# A nanobody against a plant acyl-CoA thioesterase

Target, acyl-coenzyme A thioesterase 13 from Petrosaviidae: MGEDEGDSKGAAARRWLESMVAKPPSQPSSSSTSRVVGDGGFFNALTLWDLRVSLTHAGRALCSFRVPRHLTDSDGNWIPGAMSTVIDLVGAAAILSEKGELRVSADMDITYLSPAKIDDEVEVDARVLGHKGRVSAVLVELRKKRNGERVALGKLWMASGRPLIKSSKL

Starting nanobody: QVQLVESGGGLVQAGDSLRLSCAASGRTFRIIIMGWFRQAPGKERERVASISVIGGITDYADSVKGRFTISRDNAKRTLYLQMNTLKPEDTAVYYCAAGDYNREIYWGQGTQVTVSS

Modelled complex:
Amino acid sequence: MGEDEGDSKGAAARRWLESMVAKPPSQPSSSSTSRVVGDGGFFNALTLWDLRVSLTHAGRALCSFRVPRHLTDSDGNWIPGAMSTVIDLVGAAAILSEKGELRVSADMDITYLSPAKIDDEVEVDARVLGHKGRVSAVLVELRKKRNGERVALGKLWMASGRPLIKSSKL
Amino acid sequence: QVQLVESGGGLVQAGDSLRLSCAASGRTFRIIIMGWFRQAPGKERERVASISVIGGITDYADSVKGRFTISRDNAKRTLYLQMNTLKPEDTAVYYCAAGDYNREIYWGQGTQVTVSS
């Protein structure tokens, strides 16, 4: 069995995350699909093509990502929207690796601690903290790979895909 | 499972502005990206603009950069396209699109935008 995955849920989480961050082929999209290969750039806004998965196992997902120029501001700093996107996706992978089901952000609290610059390599380290019913708590740390300097911490409350009966906001 | 309904299309003159809206309903919790495509007669459907749901990161086709602005109101589950400085070349049926965590794309019925000179 694969040591770095540990089980089938870890392997599935890796496959899912890799599919979400894979660069689409440059060919024009097919004219008749509900799933558009080469999508005309529709998914470019996610822009995580260089994300590499190291581990997806038992409620943890560990990835690395090199900050590309197009995800930085005029000062060359990695933008908060890109950080929140990677936090969301890798947090979901952490849950998939444990529960085998997708949960999505219902709430995100991100603390930005220090900047990361163009071409910095960062680690994205997501860990499930616990579950209560259909809600999971996930902690995601962004840190520079070179020296471990913390870039951001994300605290996520992630819910299963079904709306709660009493809440119209979910 | 996701329904998208566009509104706001119409006939306008070159140089005018127009704001398209797209109301999303159904199982929208799995949507990770939304956007606008357009299709002119005899042409293939092309991407106009997209926005990521979580990070708000936008991406625009070169032909509309600086003139069009995509935005989203998460509370209302509504996507907008503000189209300024419209040109006859912008004439097309505009489609709202939503992509989910499996990269499946859901389409609206489209709204016609006609820009006369």

Residues are numbered sequentially along each chain, without an antibody numbering scheme. All structures and binding outcomes were computed, and none was measured.

The site combined helical residues of the target, including W16, M20, F42 to L46 and G81 to L89, with nearby strands and the D39 to G41 loop. The starting binder surrounded target F42 with I33, F37, S50, A97 and I105. Its I54 and Y101 both reached target D88, and its R103 formed a salt bridge with target D39.

## CDR1 near the target's F42 and F43

The first variant, M34L, was predicted to improve binding and became the best design so far. Both methionine and leucine only grazed target F42, and binder S50 lost its hydrogen bond to that residue's backbone. The contacts did not explain the gain, which may have come from packing within the nanobody.

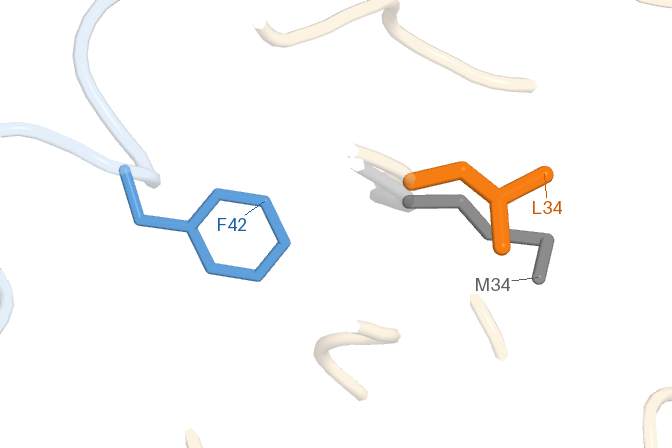
M34L beside target F42, with the old side chain gray, the new one orange and target residues blue. In every panel, a dashed line is a polar contact in that particular model; the description keeps to bonds found in a majority of the models.

With I32W added, the modelled interface deteriorated. Tryptophan kept isoleucine's contacts with target M20, F43 and L46 and added L89. Binder R47 and S50 gained contacts with target F42, while binder I105 lost target D39. The large ring perhaps fitted this hydrophobic patch awkwardly despite touching more of it, and I32 stayed.

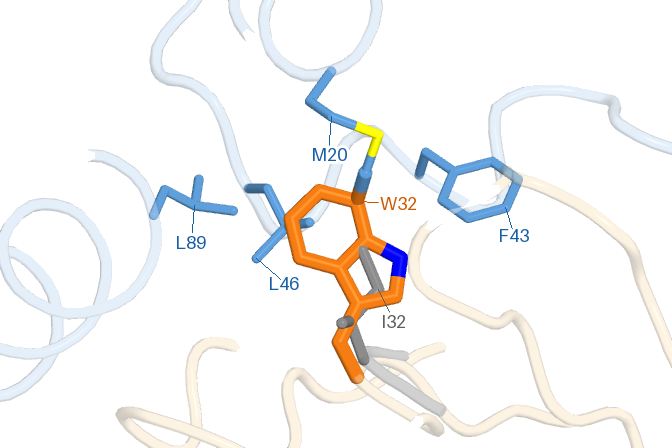
I32W with target M20, F43, L46 and L89.

L34W sent computed binding sharply down. Leucine had hardly touched target F42, and with tryptophan the complex could not be placed reliably. This position usually points into a nanobody's core, so the bulky ring may have disturbed the support for CDR1.

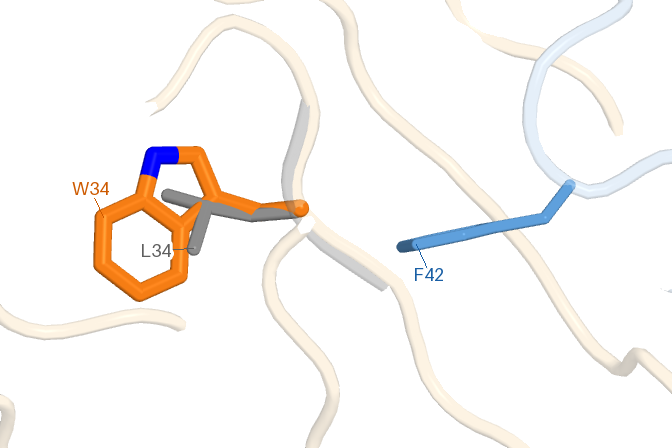
L34W laid onto the earlier design's pose, beside target F42.

## CDR2 and CDR3 along the target's helices

I57E, in CDR2, was predicted to impair binding severely. Isoleucine had rested on target A45, G81 and A82, whereas the glutamate variant had no dependable pose. These small, nonpolar residues probably offered nothing to compensate a carboxylate for losing its surrounding water.

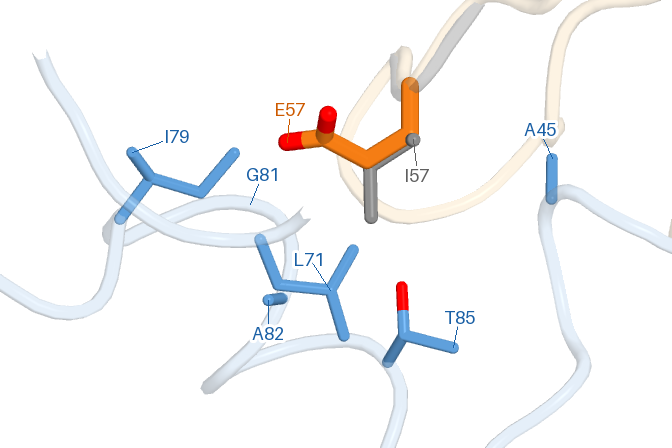
I57E laid onto the earlier design's pose, with target A45, G81, A82 and their neighbors.

Computed binding went down with Y101R, in CDR3. Tyrosine had lain against target W16, L89, L102 and V104 and hydrogen-bonded to D88. Arginine made a salt bridge with D88 and kept the backbone hydrogen bond to W16, but gave up packing against W16 and L89. The charge pair apparently could not replace the aromatic ring, so Y101 was retained.

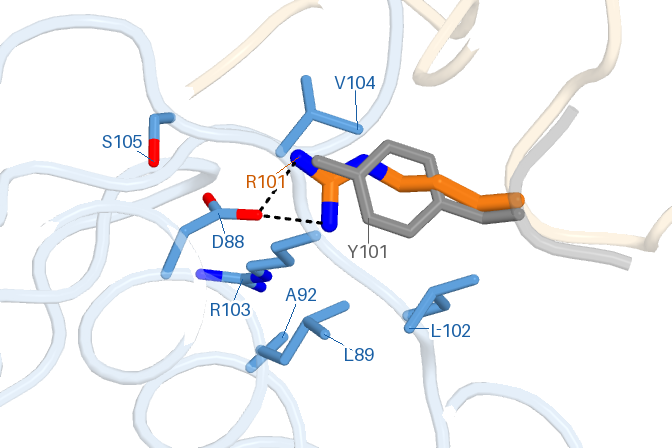
Y101R among target residues including D88, L89, L102 and V104.

The modelled interface improved with S52L, in CDR2. Serine had scarcely reached target A45, L46 and T85, and leucine settled against all three, plausibly filling a hydrophobic gap. Binder R47 also gained a hydrogen bond to the backbone of target G41, and binder Y101 now packed against target D88. M34L+S52L became the best design so far.

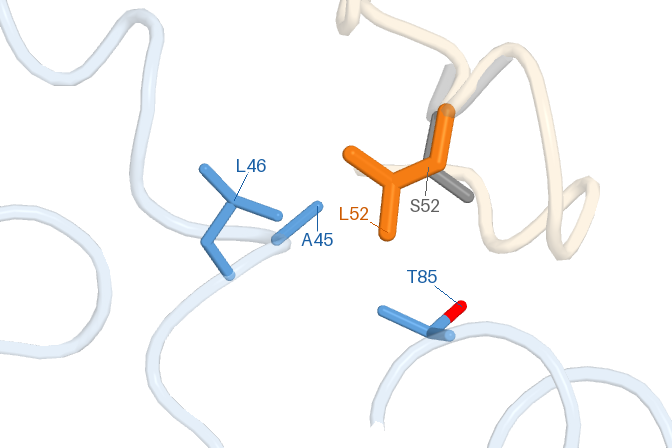
S52L with target A45, L46 and T85.

## Binder side chains around the target's F42

I33E made the modelled interface deteriorate badly. Glutamate still lay against target F42 and F43, as isoleucine had, but it put a charge against two nonpolar rings, a likely penalty. Binder F29 and I32 gained contacts, while R47 lost its hydrogen bond to target G41, S50 lost target F42 and L52 lost target A45.

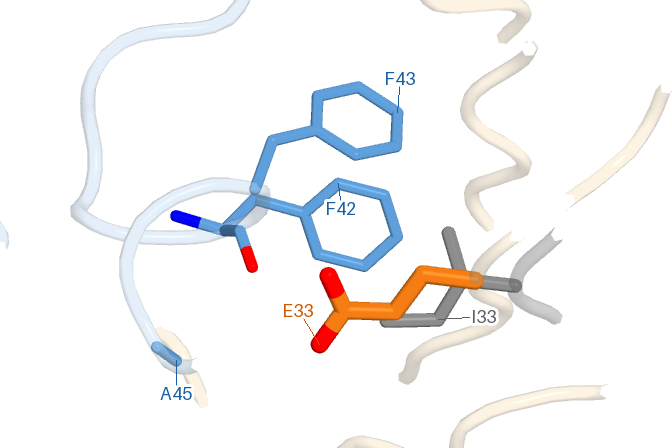
I33E with target F42, F43 and A45.

L34S left computed binding about the same, and leucine was kept. Serine, like leucine, made only marginal contact with target F42. Since a small polar residue served equally well, the earlier gain over methionine was unlikely to reflect hydrophobic contact with the target. The position seemed mainly to favor a compact side chain.

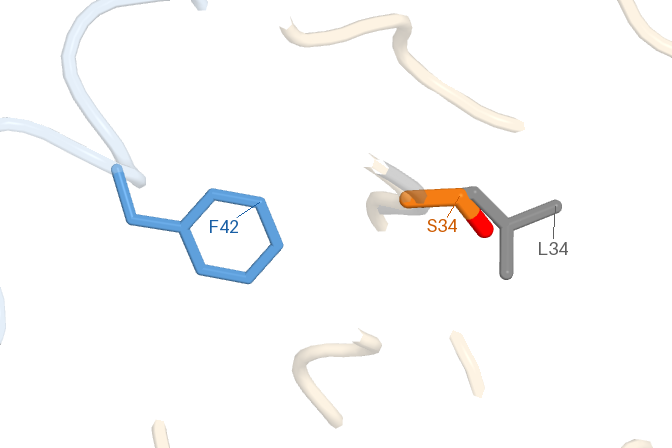
L34S beside target F42.

Predicted binding was essentially unchanged by I105V, in CDR3, so it was not adopted. The shorter valine no longer reached target D39 but still covered F42 and F43, suggesting that the contact with the aspartate contributed little.

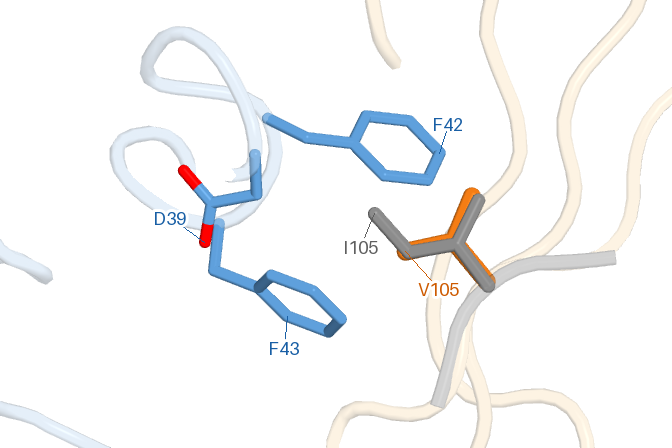
I105V with target D39, F42 and F43.

## The CDR2 and CDR3 surfaces

Computed binding fell steeply with I54E. Isoleucine had sat against target S84, D88 and M108, and the variant yielded no trustworthy pose. Glutamate would have brought a second negative charge close to D88 while removing nonpolar contact with M108, and either could have contributed.

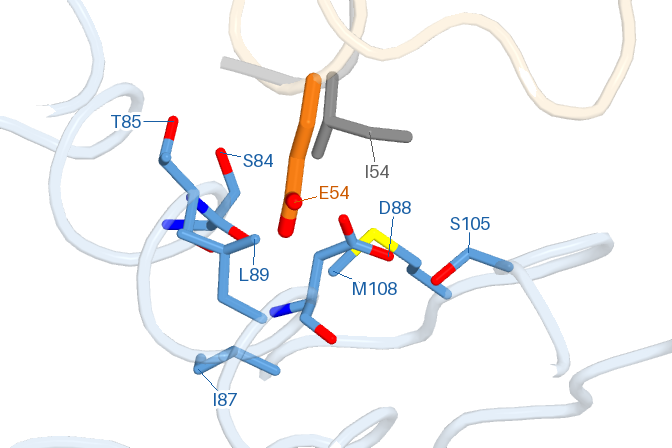
I54E laid onto the earlier design's pose, with target residues including S84, D88 and M108.

I105M made no appreciable difference to the modelled interface, and isoleucine remained. Methionine held on to target D39 and F42 but lost F43. Together with the valine variant, this suggested that the position accepted several hydrophobic shapes, all of which touched F42.

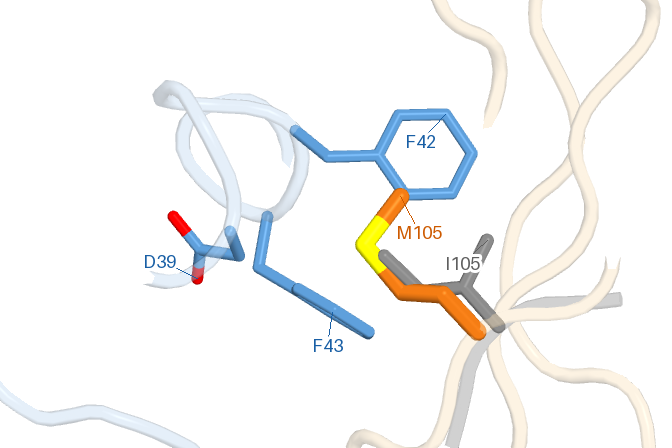
I105M with target D39, F42 and F43.

A97W was predicted to impair binding greatly. Alanine's methyl group had packed directly against target F42, and no reliable pose emerged with tryptophan. The large ring probably claimed space that F42 needed between the binder's side chains.

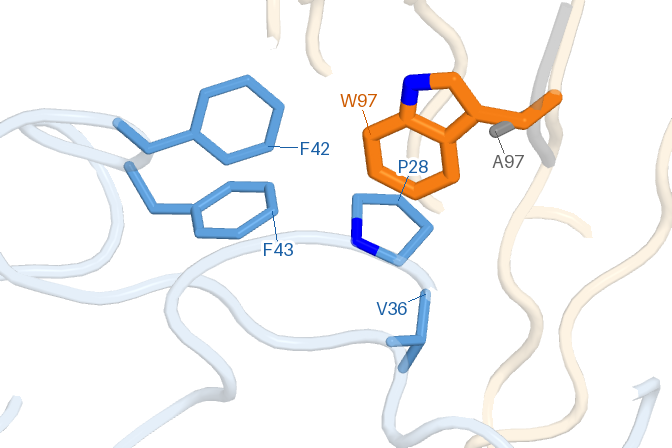
A97W with target P28, V36, F42 and F43.

With D100V, computed binding dropped heavily. Aspartate had only brushed target M20 and F43, yet the valine variant could not be positioned with confidence. Such faint contacts did not account for the loss. Aspartate may have helped shape CDR3, which presented the binder's Y101 and R103 to the target.

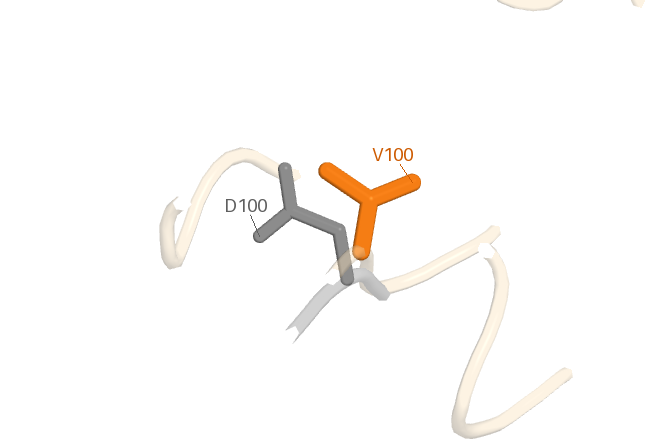
D100V laid onto the earlier design's pose, with no target residue close enough to be drawn.

The modelled interface deteriorated markedly with L52W. Leucine had fitted against target A45, L46 and T85, while tryptophan left the pose uncertain. The results with serine, leucine and tryptophan pointed to a space of limited size, which the first underfilled and the last overfilled.

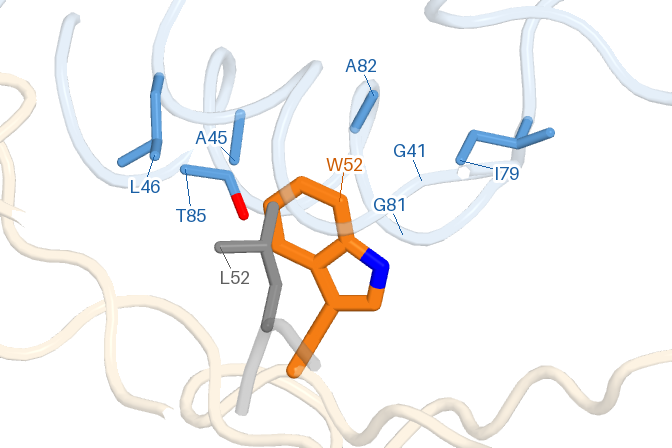
L52W with target residues including A45, L46 and T85.

Computed binding held roughly level with I54V, and the substitution was not carried forward. Valine preserved the contacts with target S84, D88 and M108 and added a backbone hydrogen bond to T85, while binder R103 lost its hydrogen bond to the backbone of target S19. Set beside I54E, this implied that nonpolar character mattered more here than exact length.

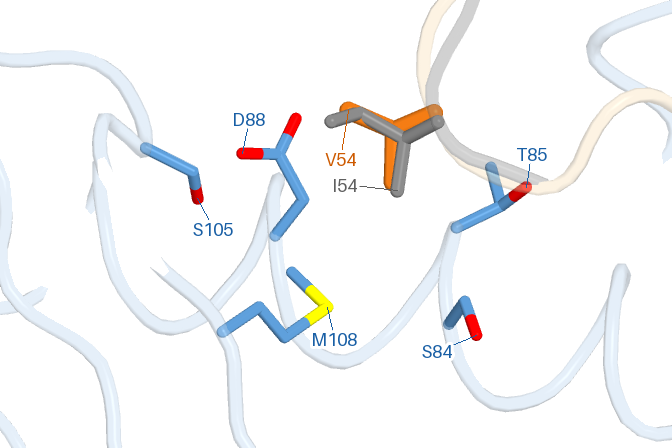
I54V with target S84, T85, D88, S105 and M108.

G99R was predicted to impair binding substantially. Glycine had made only glancing contact with target F42 and F43. Arginine packed against F43 and hydrogen-bonded to the backbone of target D39, but the nanobody shifted. Binder R103 traded target F43 for S19, and binder R47 lost its hydrogen bond to target G41. Making room for the long side chain probably displaced an arrangement that had fitted better.

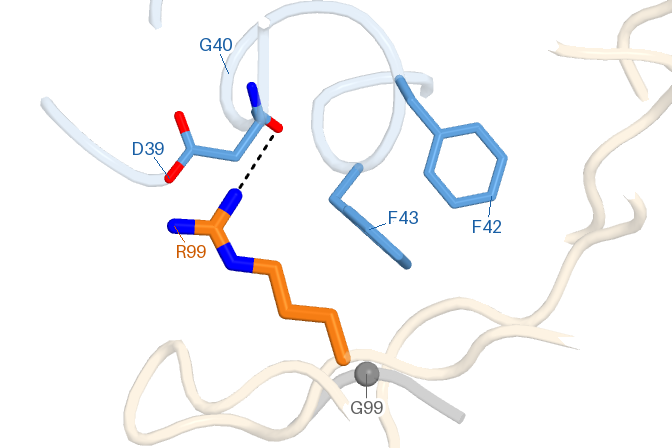
G99R with target D39, G40, F42 and F43.

## The whole interface

The best design overall was M34L+S52L, which had a confidently modelled interface and was predicted to bind better than the starting nanobody.

Final sequence: QVQLVESGGGLVQAGDSLRLSCAASGRTFRIIILGWFRQAPGKERERVASILVIGGITDYADSVKGRFTISRDNAKRTLYLQMNTLKPEDTAVYYCAAGDYNREIYWGQGTQVTVSS

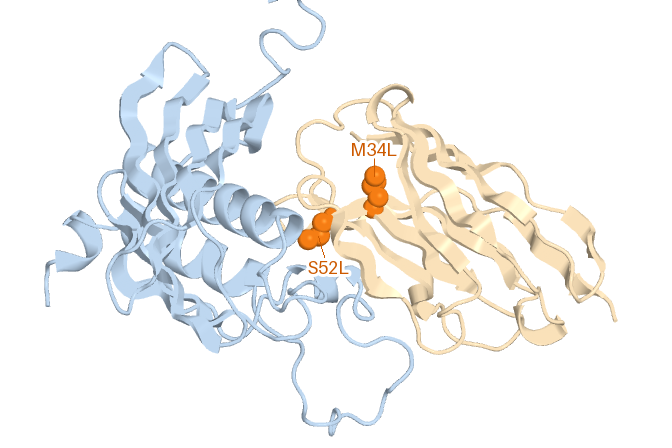
The final complex, with the target pale blue, the binder pale orange and the side chains that differ from the start as orange spheres.

The predictions favored a close, largely nonpolar fit around target F42 and F43, with hydrophobic I33, small A97 and G99, and isoleucine, valine or methionine at binder position 105. Along the target's helices they favored medium aliphatic side chains on the binder: isoleucine at 32 and 57, leucine at 52, and isoleucine or valine at 54. Binder Y101 suited the hydrophobic patch beside target D88, offering both a ring and a hydrogen bond.

With little direct contact, the binder fared best with leucine or serine at 34 and aspartate at 100. Its R47 and R103 supplied polar contacts to the target's D39 to G41 loop, though neither was varied. The predictions argued against glutamate at binder positions 33, 54 and 57, tryptophan at 32, 34, 52 and 97, arginine at 99 and 101, and valine at 100.